The target is an HPt domain-containing protein from Burkholderiales. The site is a helical surface that runs from F5, H6 and T9 across a glycine-rich stretch (G10, G13, G14, G16) to L17, I22 and F25. A second region includes L78, L94, L97 and Y98.

Target sequence: MKQFFHTLTGLQGGIGLYKEGIDEFLLSHGYPRYKEEVEAIRDGLEDLGLYEVVRGAIDRSEVLVREGQFEEAEMLVLEANRKLSKASGVDDDLRRLYKSAND

The starting binder has 64 residues and lays two helices against this surface: SFDDLIEAIADEFMEDVEEYLVEKASAGVSKKALKKRIKRIKKSFKKIVKKQLAKMLGVDDDDN

This is the structural model for those sequences.
């Protein structure tokens, strides 16, 4: 689950890089790979009750990226990643790391 | 550390992006210019992701 957090965070940041042309990378290479990865961990996501949330965010954000609605796409992925982080315990680890770095 | 986490995520993301950009580069694009672009993208990615993660944690406020 932590490795998939890295993947989803990569997508999240990649959407924010549309001015650098990264949206073209996402549509041609990123999204196909992210869909394969989400299906590879489907059982784990279903155990957390998050498969539909995560897969839905990937599918809907792809449509929005293709339409040039990058801020909306970013927020969909961010919200799914927030839920994943909380369910997997990554949220607690992130809070500790963030507080330490920003004393 | 938090910076190490961001660096690791950026390295993973940029590995695929770098390969994509190198493959897509025309014969007229200098290797130096391409490396400069990749560096800029990675720097921007880390900055964006740091802000996004702060927002996810609910600490991305103007707190005075």

All structures and outcomes here are computed predictions of binding, not measurements. Each variant is compared with the baseline, the best design up to that point.

The first variant changes S to L at position 1 and V to S at position 49, and it ranks far worse. Either residue at the binder's tip only grazes target L97. V49, in the second helix, rests against target T9, whereas serine hardly reaches it. Losing that nonpolar contact is a plausible cost, though the two changes are not separated here.

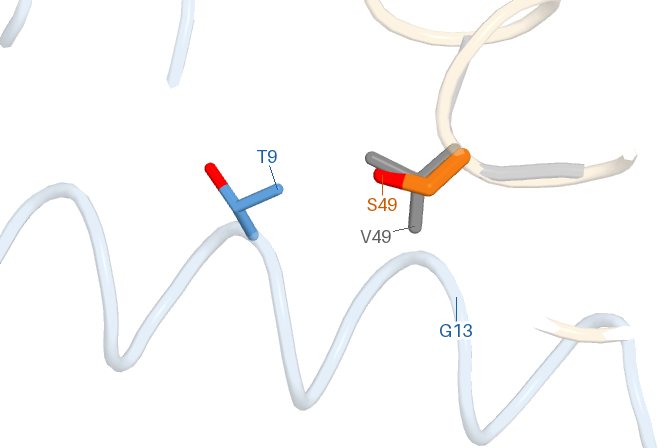
V to S at position 49 beside target T9 and G13, with the old side chain gray, the new one orange and target residues blue. These views use one predicted model apiece and draw its polar contacts as dashes; the text counts only contacts that most of the models share.

Changing I to Y at position 9, Y to M at position 20 and S to M at position 44 gives a poorer predicted binder. Binder Y9 adds target F5 to its contacts with H6 and T9, M20 keeps target F25 and H29, and M44 reaches target E20. However, binder L5 leaves target H6 and binder L53 leaves target F5. The larger ring may displace its neighbors, but no single change can be blamed.

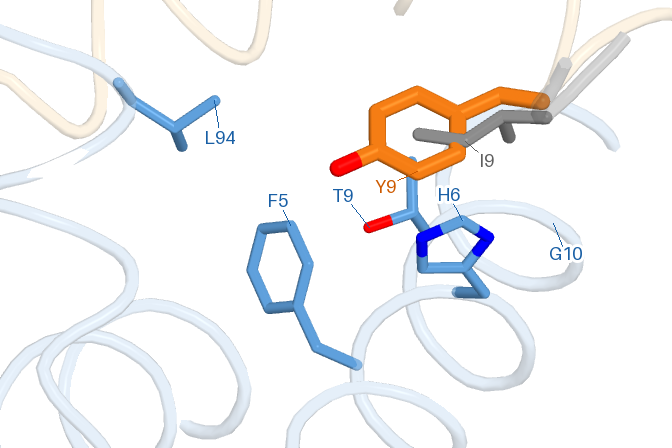
I to Y at position 9, with target F5, H6, T9, G10 and L94.

Next come F to W at position 45 and L to F at position 57, which together are expected to reduce affinity sharply. Binder F45 lies over target G10, G13 and L17, and tryptophan adds T9 and a hydrogen bond to the G10 backbone. At position 57, phenylalanine gains target D91 but loses leucine's contact with Y98 and its backbone hydrogen bond to R95. Either larger residue may disturb a close fit.

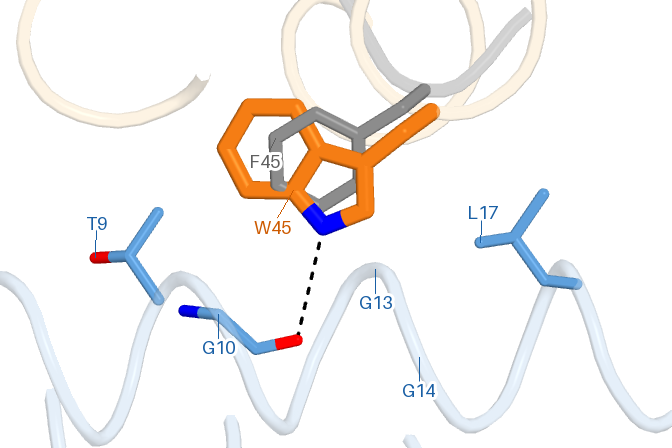
F to W at position 45, with target T9, G10, G13, G14 and L17.

A variant with I to Q at position 9 and A to F at position 54 ranks worse. Glutamine trades packing against target H6 for a hydrogen bond and also touches F5, while binder F54 meets target Y98 as alanine did. Elsewhere, binder F13 loses target I22 and binder R37 loses its bond to the target E20 backbone. Burying a polar amide may be costly, although its effect is not isolated.

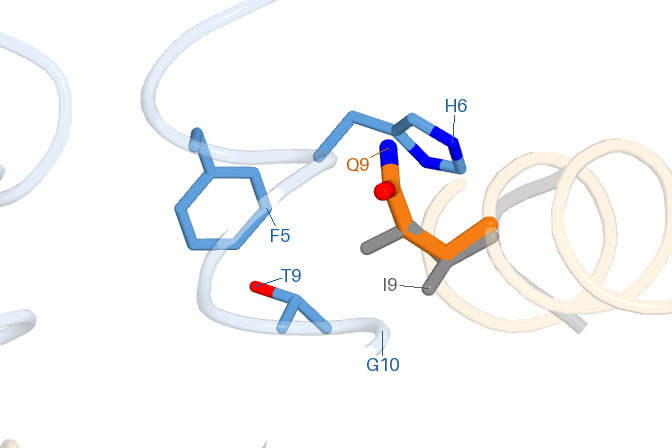
I to Q at position 9, with target F5, H6, T9 and G10.

On its own, Q to N at position 52 leaves the ranking about the same. Binder Q52 hydrogen-bonds to target Q12, E74 and the backbone of Q12 and G13, and it also touches L78. The shorter asparagine retains only packing against Q12, while binder F13, L53 and M56 pick up nonpolar contacts. The hydrogen bonds therefore appear dispensable, or their loss is offset.

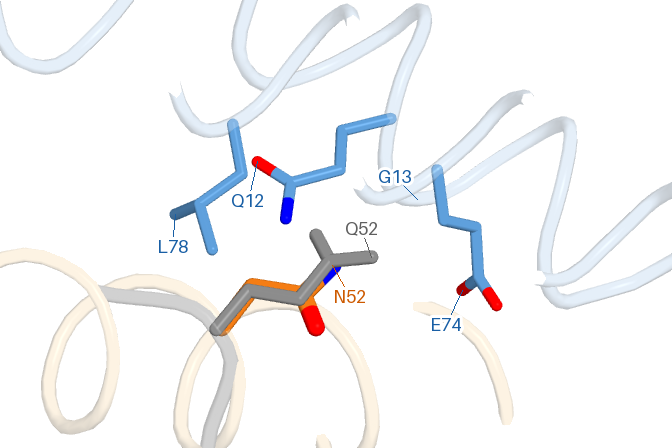
Q to N at position 52, with target Q12, G13, E74 and L78.

With Y to W at position 20, predicted binding is essentially unchanged. Tyrosine lies against target F25 and H29, and tryptophan against target E24 and F25. Both rings cover F25, so the exchange looks like an even trade. The starting design remains the baseline.

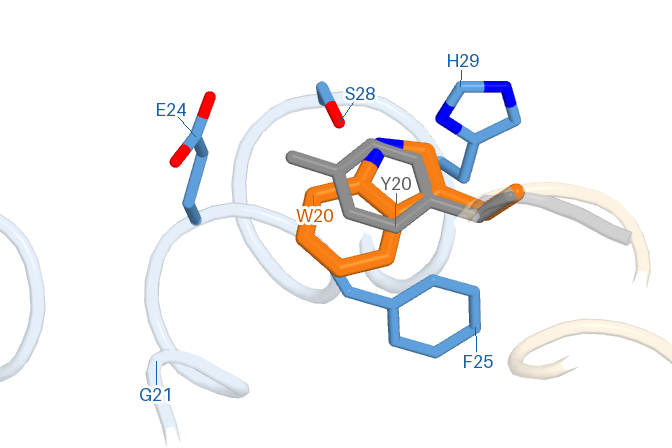
Y to W at position 20, with target G21, E24, F25, S28 and H29.

The combination of V to L at position 17, R to K at position 37 and I to V at position 41 is a poorer predicted binder. Binder position 17 still meets target F25, but lysine loses arginine's hydrogen bond to the target E20 backbone. Binder V41 keeps target I22 and exchanges E20 for L17, and the salt bridge from binder R40 to target E20 disappears. This retreat from one acidic residue may explain the decline.

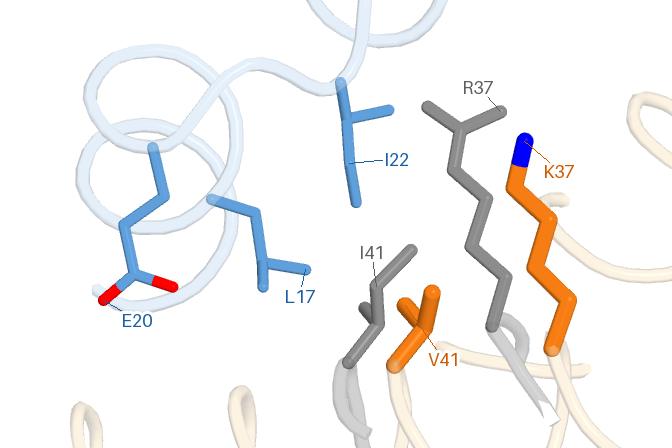
I to V at position 41 and R to K at position 37, with target L17, E20 and I22.

Shortening two side chains, E to D at position 12 and V to A at position 17, is expected to reduce affinity. Aspartate preserves the hydrogen bonds to target Q3 and H6 but no longer packs against H6. Alanine still touches target F25, though with less surface to offer, and binder D16 loses that ring. Thinner packing along the first helix is a likely cause.

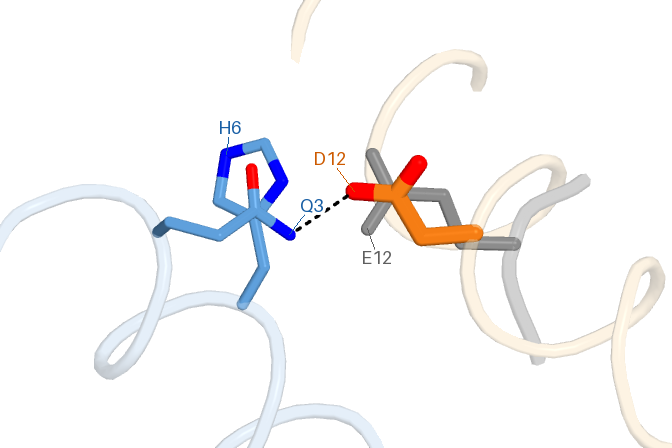
E to D at position 12, with target Q3 and H6.

Pairing D to P at position 16 with Y to W at position 20 produces a variant that ranks better. Proline gives up the salt bridge to target R33 but stays against F25, and binder W20 now spans target E24, F25 and H29. Since tryptophan alone made little difference, the gain points to proline or to the pairing. A nonpolar ring may suit F25 better than a carboxylate does, and proline may reshape the helix locally. Both changes enter the baseline.

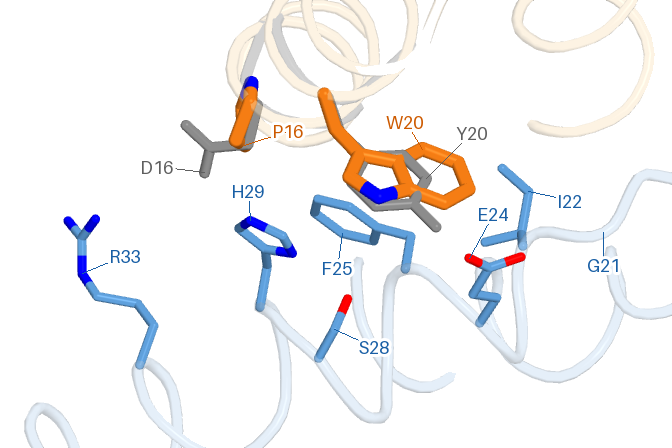
Y to W at position 20 and D to P at position 16, with target F25, H29, R33 and their neighbors.

Made alone, V to S at position 49 gives a much poorer predicted binder. Serine again falls short of target T9, and binder P16 loses target F25 while binder K24 loses its salt bridge to target E24. This time the cost belongs to one change. Valine's branched, nonpolar side chain probably helps seat the binder in a way that a small hydroxyl-bearing one cannot.

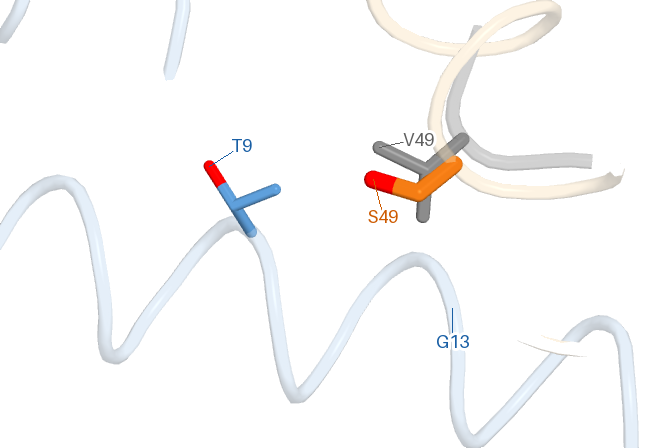
V to S at position 49, with target T9 and G13.

The single change F to H at position 2 ranks worse. Phenylalanine touches both L97 and Y98 of the target, while histidine keeps only Y98. The smaller, more polar ring is presumably a weaker partner for the leucine in this hydrophobic patch.

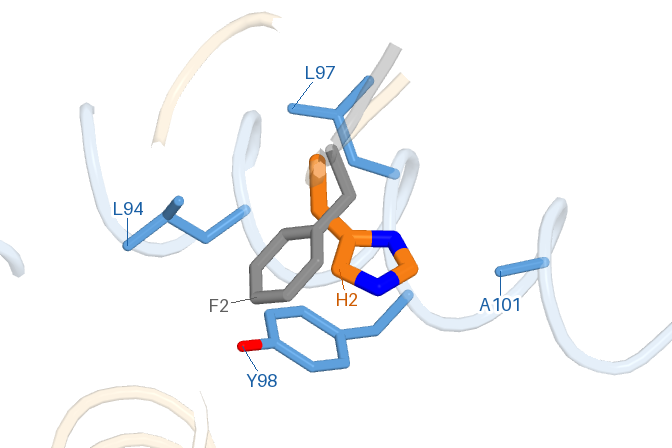
F to H at position 2, with target L94, L97, Y98 and A101.

Together, Q to N at position 52, D to K at position 60 and D to P at position 62 are expected to enhance affinity. Asparagine again sheds the hydrogen bonds and stays against target Q12. In the binder's tail, where neither aspartate made a lasting contact, K60 forms a backbone hydrogen bond with target Y98 and P62 brushes the same residue. Asparagine was neutral earlier, so the tail is the likelier source of the gain, perhaps through reduced negative charge or greater order. All three changes are carried forward.

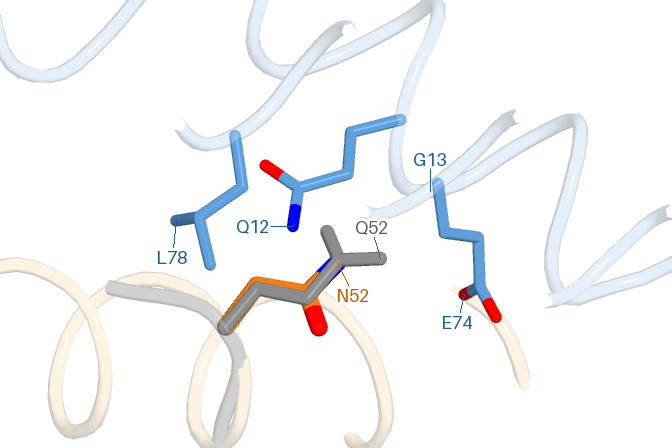
Q to N at position 52, with target Q12, G13, E74 and L78.

Changing L to V at position 5 makes no appreciable difference to the ranking. Leucine's contact with target H6 gives way to glancing ones with L94 and L97, and binder F2 gains target L94. The position seems to tolerate either aliphatic residue, and the baseline keeps leucine.

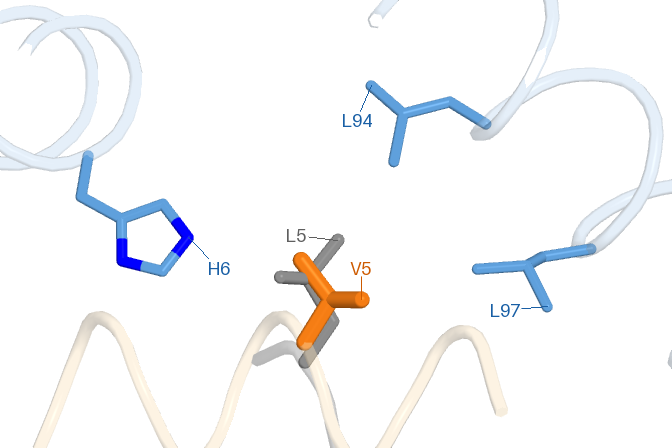
L to V at position 5, with target H6, L94 and L97.

F to I at position 2 yields a better predicted binder. In this baseline phenylalanine touches target L97 and A101, whereas isoleucine touches L97 and Y98. Binder K50 and L53 also gain contact with Y98, although a few contacts elsewhere lapse. Taken with the histidine result, this suggests that the position needs hydrophobic character rather than a ring, and that a compact side chain lets the second helix close around Y98. Isoleucine joins the baseline.

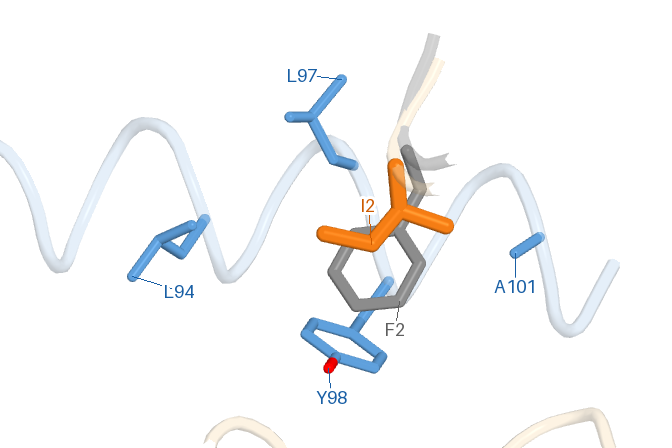
F to I at position 2, with target L94, L97, Y98 and A101.

A variant carrying I to F at position 2, L to V at position 5 and A to E at position 8 ranks worse. Binder F2 touches target L97 and Y98, V5 only skims target L94 and L97, and E8 gains target H6. Binder K50 and L53, however, lose their hold on Y98. This fits a reversal of the isoleucine benefit, though the other changes may contribute.

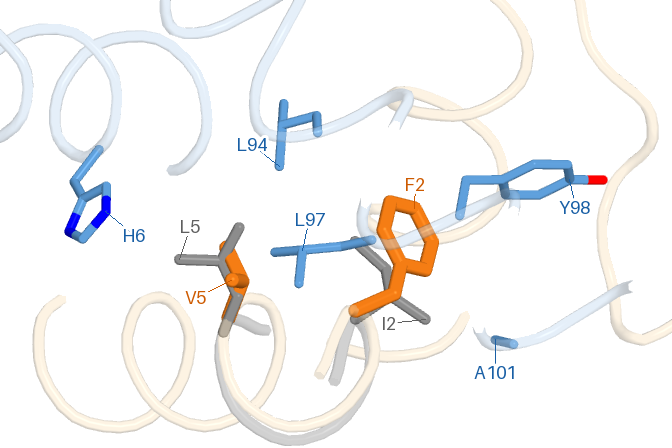
I to F at position 2 and L to V at position 5, with target H6, L94, L97, Y98 and A101.

With N to H at position 52 and D to H at position 61, predicted affinity falls steeply. Binder H52 adds a hydrogen bond to target Q12 and contact with L78. Binder H61 lies against target Y98, where aspartate only approached N102. Meanwhile, binder K50 loses target Y98 and binder L53 loses target T9. The new rings may displace more useful contacts, but these shifts do not clearly explain so large a drop.

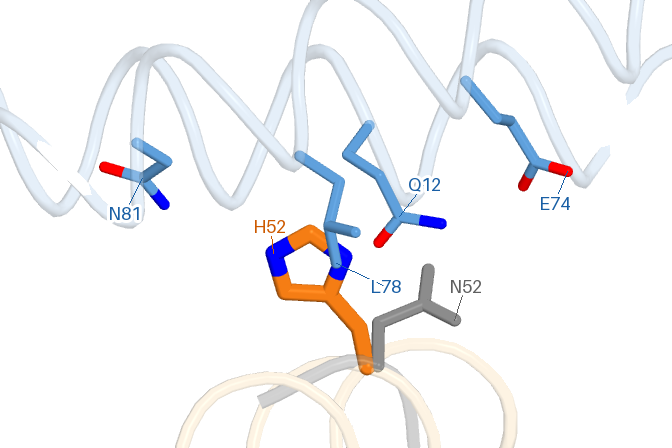
N to H at position 52, with target Q12, E74, L78 and N81.

The best design overall is the baseline reached with F to I at position 2, which also carries P16, W20, N52, K60 and P62. It ranks far better than the start, and its interface is predicted with confidence.

Final sequence: SIDDLIEAIADEFMEPVEEWLVEKASAGVSKKALKKRIKRIKKSFKKIVKKNLAKMLGVKDPDN

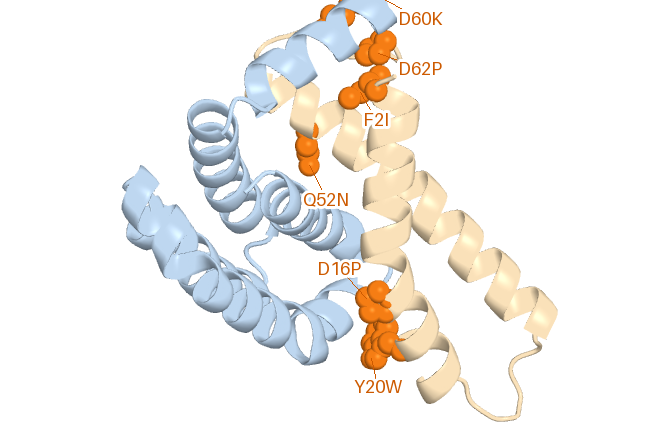
The final complex, with the target pale blue, the binder pale orange and side chains that differ from the start as orange spheres.

For this target, the predictions favor close nonpolar packing. Binder F13, F45 and I48 cover the target's glycine-rich stretch, and binder I9, V49 and L53 meet target T9. Target F25 is well served by binder P16, V17 and W20. Around target Y98, the favored arrangement has a compact hydrophobe at binder position 2, K50, L53, A54 and L57 from the second helix, and a tail bearing K60 and P62. Among polar residues, the best design retains binder E12 against target H6 and binder R37 and R40 against target E20, whereas the hydrogen bonds of binder Q52 and the salt bridge of binder D16 appear expendable.

The clearest things to avoid are serine at binder position 49 and histidine at position 2. Larger rings at positions 45 and 57, histidines at 52 and 61, tyrosine or glutamine at 9, and shorter side chains at 12, 17 and 41 also fare poorly in the predictions, although each is seen only alongside other changes.